# Fitting a minibinder to a DUF465 protein

The binder covers a largely helical surface of a DUF465 domain-containing protein from Alphaproteobacteria, where leucines lie among acidic and basic side chains. The 93-residue minibinder meets this surface with its second and third helices and the loop between them. Every structure and effect on binding described here is a prediction, presumably a reasonable guess, and none has been measured.

Target sequence: MDQQEILKAQLDKLAKEHRELDSLIGQMMRANVVDQVAIKRLKKRKLILKDQVEKIKSILLPDIIA

Starting binder: HLSKKEIIEGIDKLRDALKKAVKKDKKKFVKEINVIVDEADDVFGPDYNLAAMRFIVNANQGINPKASKKTRKASVKSEISILKAVKAEVKAQ

Co-folded model of the target and the binder:
């Protein structure tokens, strides 16, 4: 598997994880008991995912990412 | 950033801490689970996002003020299962 295929697979994995995170945050926001500490922890994970996605996109498409 | 060995050692420590916490009263359980979740976040790092997210959600269910003892035990079982899965994935690398 070449480097570009590996990075594209990683990007797909991170996109799936981001969708799962948004679903989990939404579920917690609608729950009978909302724990703000848990929400803060999940939002921290969302930022980590965003950073990882941006790094991979920069490697794959450096000239056209703006 | 943790090595493979450090991640495995961290997982074993977290599992043992969860087993001790579940035997304690509710107030101590809640305090210890919050510490465990923060430590687990460092162990999972940037590479195990899904596991980290699910760990947080399961821990939150157990520390809920209205959670029964049965619910606290179930949350710990789920948290240990997540740790076991990550440990297996790390060992396979």
């Amino acid at each position: 598997m070449d480097q570009q295929e590996i990075l594209k697979a990683q990007l797909d994995k991170l996109a799936k994880e981001h969708r799962e995170l948004d679903s989990l945050i939404g579920q917690m926001m609608r729950a009978n008991v909302v724990d703000q500490v848990a929400i803060k922890r999940l939002k921290k994970r969302k930022l980590i995912l965003k950073d990882q996605v941006e790094k991979i996109k920069s490697i794959l498409l450096p000239d056209i990412i703006a | 950033h943790l090595s493979k060995k450090e991640i495995i050692e961290g997982i074993d420590k977290l599992r043992d801490a969860l087993k001790k916490a579940v035997k304690k009263d509710k107030k101590k359980f809640v305090k210890e689970i919050n510490v465990i979740v923060d430590e687990a976040d460092d162990v999972f790092g940037p590479d195990y996002n899904l596991a980290a997210m699910r760990f947080i959600v399961n821990a939150n269910q157990g520390i809920n003020p209205k959670a029964s003892k049965k619910t606290r035990k179930a949350s710990v079982k789920s948290e240990i299962s997540i740790l076991k899965a990550v440990k297996a994935e790390v060992k396979a690398q």

Each trial makes substitutions in the reference, the best binder so far, and is judged against it.

## Helix 2 and helix 3

What does Val37Ala/Asn60Thr do? The pair is computed to be neutral, so the starting design remains the reference. On binder helix 2, alanine rests against target Arg41 as valine does. On helix 3, threonine keeps asparagine's contacts with target Met28, Asp35 and Ala38. Elsewhere, binder Asp42 gains a salt bridge to target Lys44, while binder Leu50 loses touch with target Glu20.

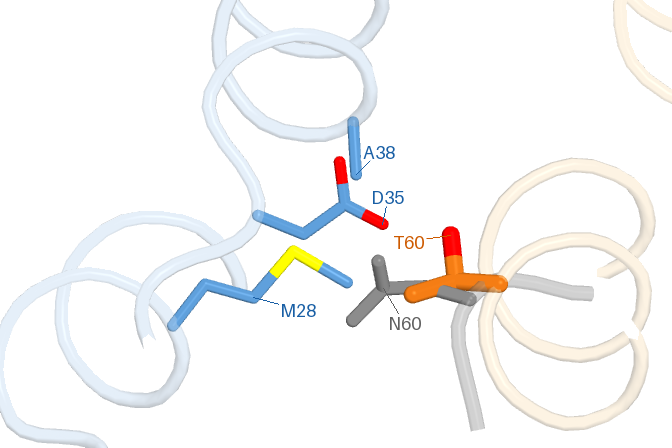
Asn60Thr, with the old side chain in gray, the new one in orange, and target Met28, Asp35 and Ala38 in blue. In every panel, a dashed line is a polar contact in that particular model; the text counts only contacts that most of the models share.

How does Asn34Glu/Met53Leu fare? It is computed to be strongly unfavorable, and the binder can no longer be placed reliably. In the reference, binder Asn34 hydrogen-bonds to target Arg41, and binder Met53 lies against target Glu17, Leu21, Leu42 and Arg45. Branched leucine may fit there less well than flexible methionine, but either substitution could be responsible.

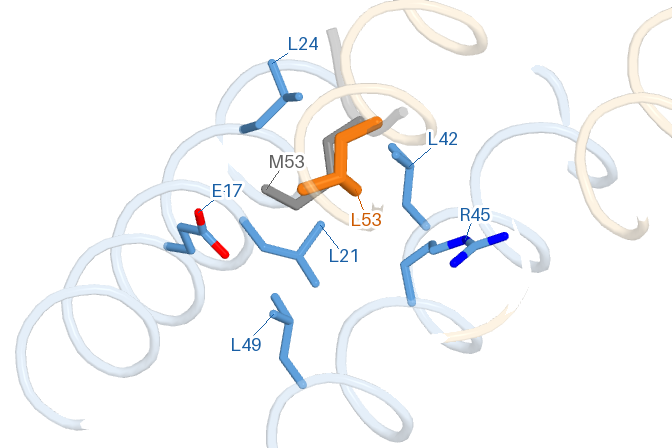
Met53Leu amid target Glu17, Leu21, Leu24, Leu42, Arg45 and Leu49.

What comes of Ala52Leu/Asn64His? The result is computed to be highly unfavorable, with no dependable bound arrangement. Binder Ala52, on helix 3, sits against target Arg45, whereas the binder's loop residue Asn64 has no lasting partner. Crowding of the arginine by leucine is plausible, although the two changes are not tested separately.

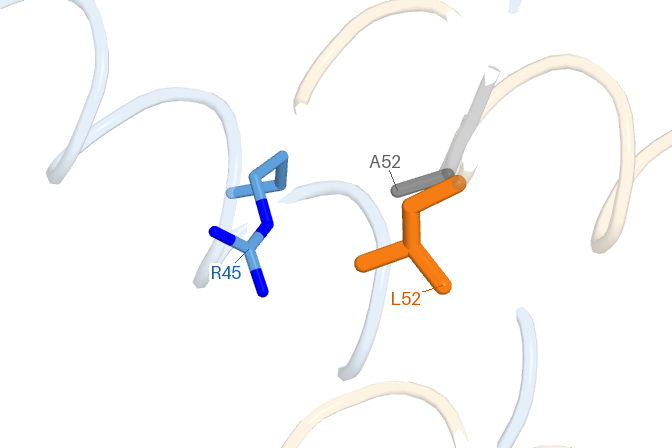
Ala52Leu beside target Arg45.

And Asp41Glu/Asn49Leu? This pair is computed to be unfavorable by a wide margin, leaving the binder's position uncertain. In the reference, binder Asp41 forms salt bridges with target Lys44 and Arg45, and binder Asn49 hydrogen-bonds to target Arg45 and Gln52 while touching target Leu49. Glutamate moves the charge outward and leucine removes a polar amide, so either could disturb this network.

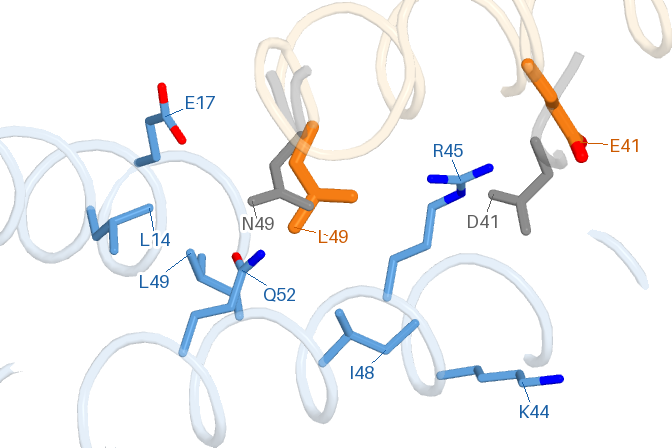
Asp41Glu/Asn49Leu with target residues including Lys44, Arg45, Leu49 and Gln52.

What happens with Asn49Trp alone? It is computed to be strongly unfavorable, and no trustworthy complex emerges. This helix 3 position faces target Arg45, Leu49 and Gln52. A bulky indole probably cannot occupy the small amide's space or reproduce its hydrogen bonds.

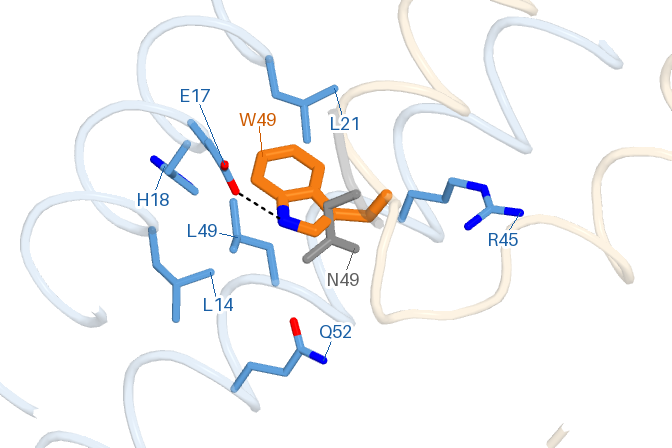
Asn49Trp with target residues including Glu17, Arg45, Leu49 and Gln52.

## The ends of helix 3 and the preceding loop

How does the design respond to Asn60Tyr/Ile63Leu? The change is computed to be unfavorable, and the docking becomes uncertain. Binder Asn60 nestles against target Met28, Asp35 and Ala38, while binder Ile63 only grazes that aspartate. Tyrosine may be too large for the site, though there are no reliable new contacts to confirm this.

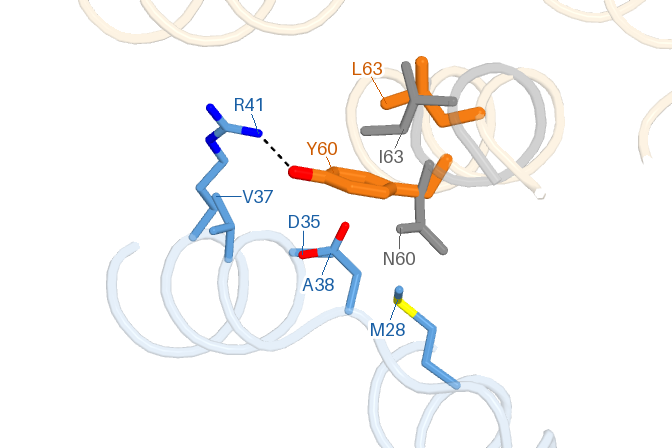
Asn60Tyr/Ile63Leu opposite target Met28, Asp35, Val37, Ala38 and Arg41.

What about Pro46Met/Ile63Leu? Its effect is computed to be negligible, and it is not kept. In the binder's loop, methionine preserves proline's backbone hydrogen bond to target Gln52 and adds packing against target Ile48 and Gln52. Binder Leu63 skims target Asp35 just as isoleucine does. The extra contact brings no evident benefit in this pairing.

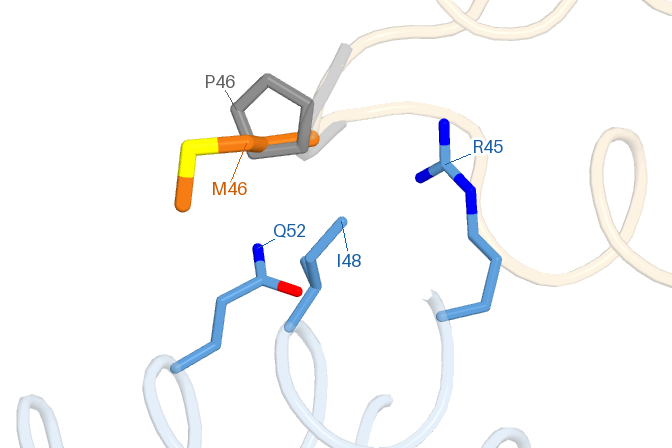
Pro46Met near target Arg45, Ile48 and Gln52.

Where does Asn49Val lead? Valine is computed to be very unfavorable, with no well-defined placement on the target. Because it is small, bulk alone seems unlikely to explain the losses at this position. Like leucine, it has no side-chain group to replace asparagine's hydrogen bonds to target Arg45 and Gln52, and its branching also suits a helix poorly.

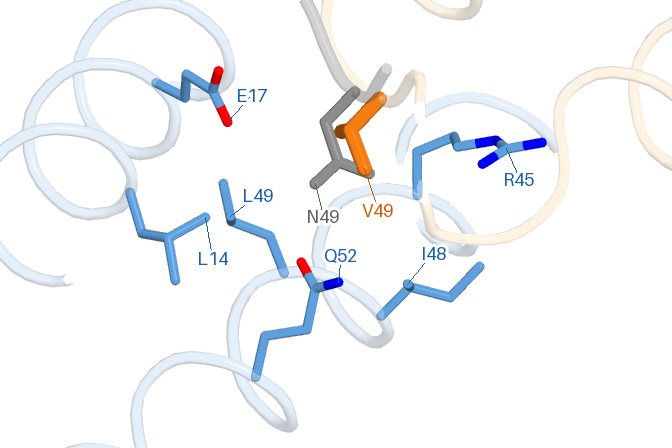
Asn49Val with target residues including Arg45, Ile48, Leu49 and Gln52.

What is the effect of Asn49Gln? It is computed to be unfavorable, though less so than valine or tryptophan, and the bound position is again unresolved. Glutamine retains the amide but carries it one carbon farther out. This suggests that bonding to target Arg45 and Gln52 depends on asparagine's length as well as its chemistry.

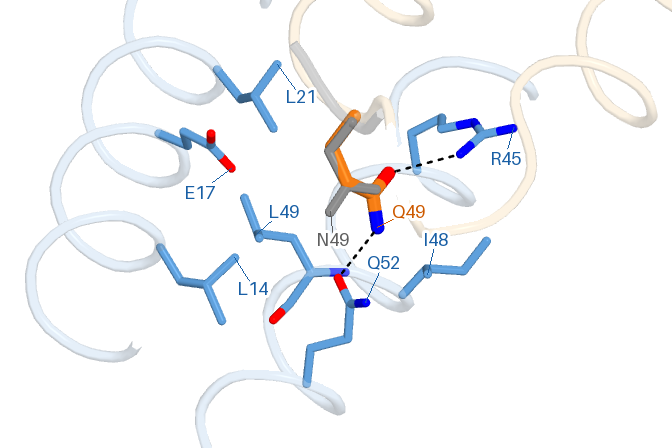
Asn49Gln with target residues including Glu17, Arg45, Leu49 and Gln52.

## Around target Arg45 and Leu24

How does Asp41Gln/Val57Ser compare? The pair is computed to be favorable and becomes the reference. Binder Gln41 gives up aspartate's salt bridges to target Lys44 and Arg45, but hydrogen-bonds to that arginine and keeps the backbone bond to it. Binder Ser57 touches target Leu24, as valine does. A neutral amide can evidently partner the arginine, yet the contacts do not explain the gain or show which substitution supplies it.

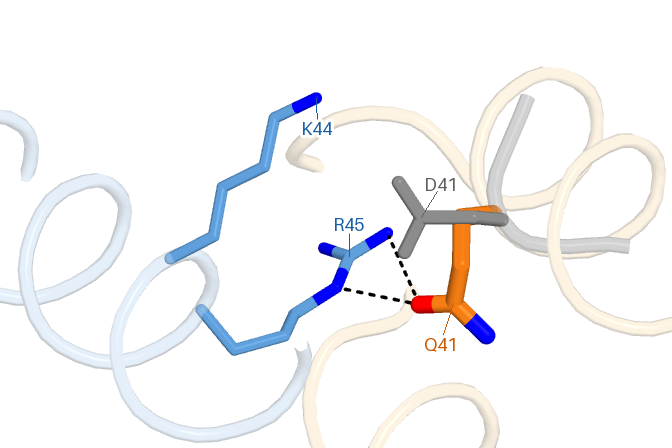
Asp41Gln beside target Lys44 and Arg45.

What follows from Gln41Tyr/Met53Val? Together they are computed to be strongly unfavorable, and no credible binding geometry remains. Tyrosine replaces the amide that bonds to target Arg45 with a large ring, while valine shortens the side chain that reaches toward target Leu21. Both trials that replace binder Met53 fare badly, but each carries a second substitution.

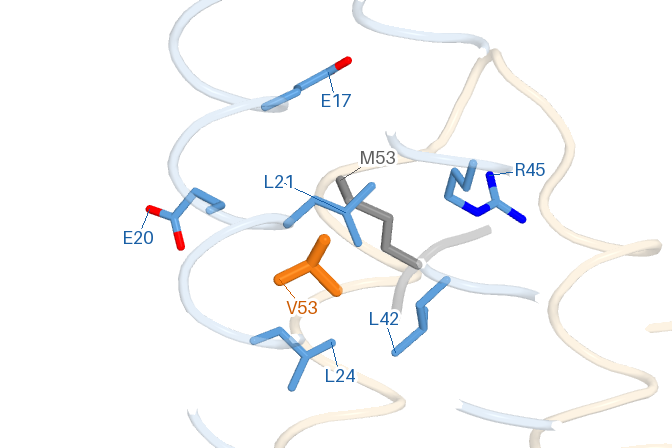
Met53Val amid target Glu17, Glu20, Leu21, Leu24, Leu42 and Arg45.

And Arg54Tyr? This substitution is computed to be favorable and is carried forward. On helix 3, arginine's salt bridge to target Glu20 gives way to a tyrosine hydrogen bond, with added packing against target Leu24. Binder Asn49 also settles against target Arg45, and binder Met53 against target Glu20. Tyrosine probably suits this border between polar and hydrophobic surface because it offers both a hydroxyl and a ring.

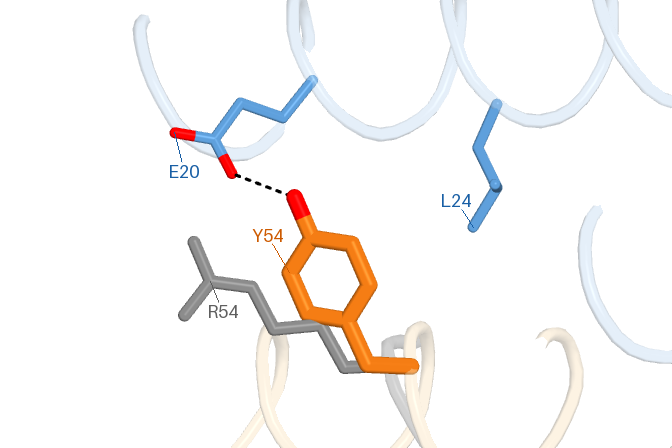
Arg54Tyr next to target Glu20 and Leu24.

## The edges of the interface

What does Gln61Lys do? It is computed to be neutral, and the reference stands. Neither side chain at this helix 3 position makes a persistent contact with the target, which may be why the added charge matters little.

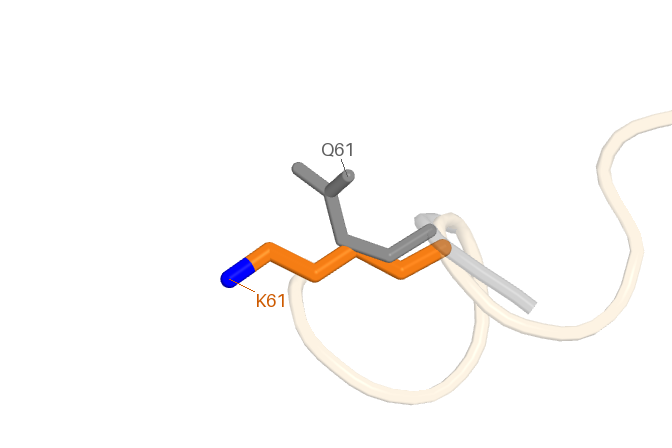
Gln61Lys, with no target residue near enough to be drawn.

How does Asn60Ser/Ile63Leu fare? The pair is computed to be strongly favorable, and both substitutions enter the reference. Binder Ser60 exchanges asparagine's packing against target Met28, Asp35 and Ala38 for a hydrogen bond to that aspartate, while binder Leu63 loses isoleucine's faint contact. A short hydroxyl donor suits a carboxylate, making serine the likelier cause, although it is never tested alone.

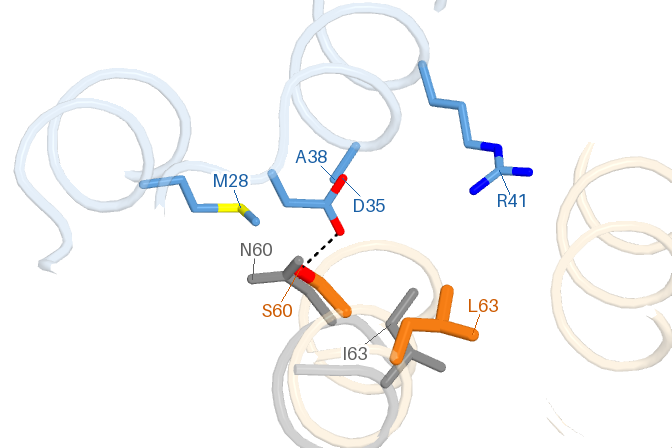
Asn60Ser/Ile63Leu opposite target Met28, Asp35, Ala38 and Arg41.

What happens with Phe44Trp/Gly45Pro? The combination is computed to be unfavorable. At the end of binder helix 2, tryptophan only brushes target Arg45, like phenylalanine. Proline loses glycine's backbone hydrogen bond to that arginine, perhaps because its ring restricts the shape of the loop. A new backbone bond between binder Asp47 and target Lys13 apparently does not compensate.

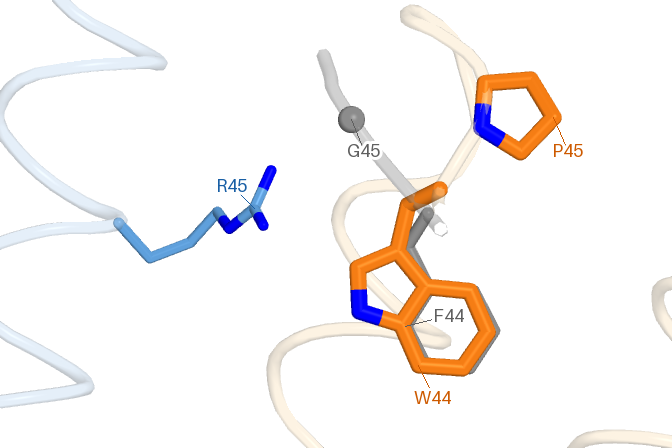
Phe44Trp/Gly45Pro beside target Arg45.

What comes of Pro46Ser/Leu50Asn? It is computed to be unfavorable by a large margin. Serine keeps the loop's backbone bond to target Gln52, but asparagine scarcely reaches target Glu17 and Glu20, against which binder Leu50 rests. Packing is also lost between binder Asn49 and target Arg45, and between binder Met53 and target Leu24. Losing leucine's surface, proline's rigidity or both may loosen helix 3.

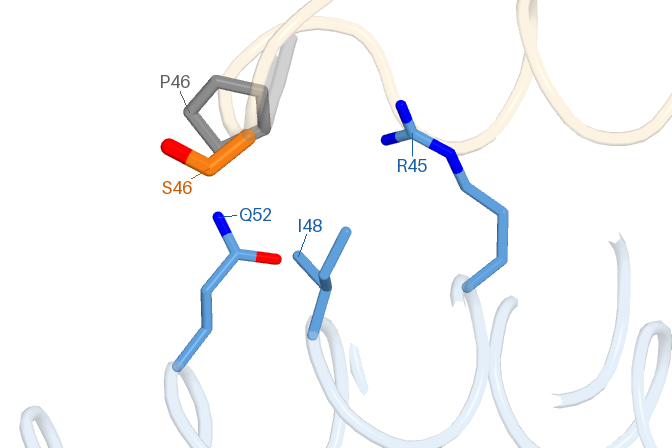
Pro46Ser near target Arg45, Ile48 and Gln52.

How does the design respond to Gln41Leu? Leucine is computed to be unfavorable. It keeps the backbone bond to target Arg45 and leans on target Arg41, but cannot make glutamine's side-chain hydrogen bond. Binder Met53 gains contact with target Leu42, while binder Asn49 and Tyr54 lose packing against target Arg45 and Leu24, respectively. A polar partner for target Arg45 seems preferable here.

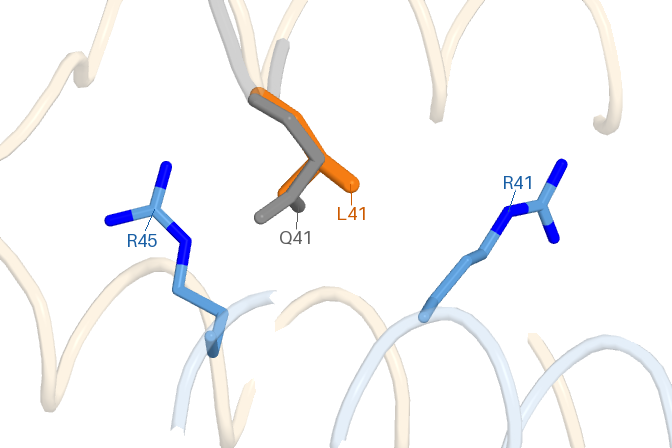
Gln41Leu beside target Arg41 and Arg45.

What about Ser60Gln/Leu63Asn? This change is computed to be highly unfavorable. Binder Gln60 loses serine's hydrogen bond and instead lies against target Met28, Asp35 and Ala38, much like the original asparagine. Binder position 63 still has no stable partner. Binder Met53 trades target Leu24 for Leu42, and binder Asn49 loses packing against target Arg45. The result fits a preference for serine, though asparagine at position 63 could also weaken the helix.

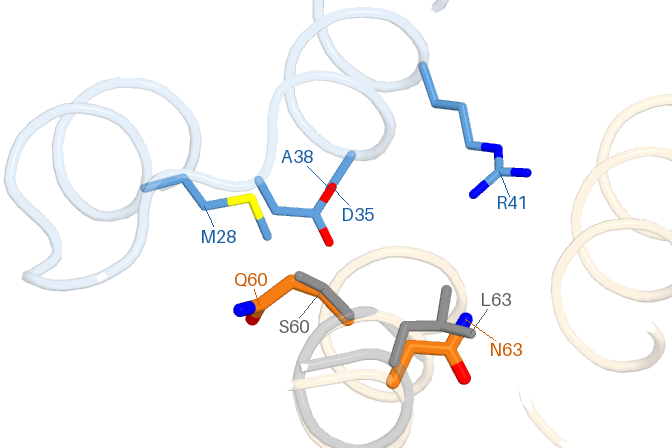
Ser60Gln/Leu63Asn opposite target Met28, Asp35, Ala38 and Arg41.

## The whole interface

The best design carries Asp41Gln/Arg54Tyr/Val57Ser/Asn60Ser/Ile63Leu. It is computed to be far more favorable than the start, and its interface is predicted with confidence.

Final binder: HLSKKEIIEGIDKLRDALKKAVKKDKKKFVKEINVIVDEAQDVFGPDYNLAAMYFISNASQGLNPKASKKTRKASVKSEISILKAVKAEVKAQ

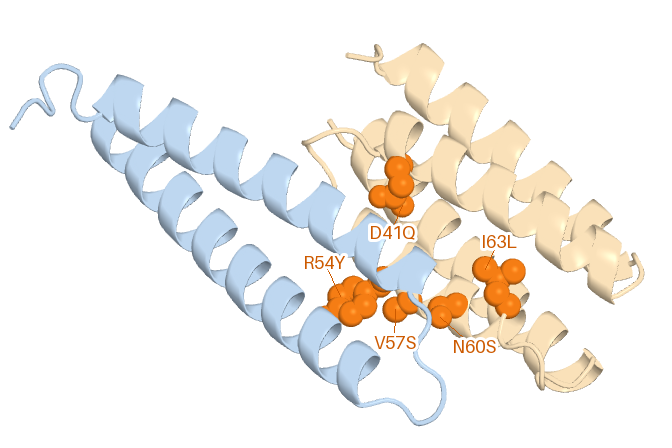
The final complex, with the target in pale blue, the binder in pale orange and the side chains that differ from the start as orange spheres.

The predictions favor a binder that gives the target's arginines polar partners and covers the neighboring leucines. Binder Asn34 and Asp38 engage target Arg41, while binder Gln41, Asn49 and the Gly45 backbone bond to target Arg45. Asparagine at binder position 49 is the clearest preference: it also bonds to target Glu17 and Gln52 in the final design, and every replacement tried is unfavorable.

Along binder helix 3, the favored pattern is hydrophobic packing from Leu50, Ala52, Met53 and Ile56, a tyrosine at position 54 spanning target Glu20 and Leu24, and a serine at position 60 for target Asp35. The predictions discourage leucine at binder position 41. With less certainty, because the evidence comes from paired substitutions, they also argue against proline at 45, a small polar residue at 50, added bulk at 52, branched side chains at 53 and long or aromatic ones at 60.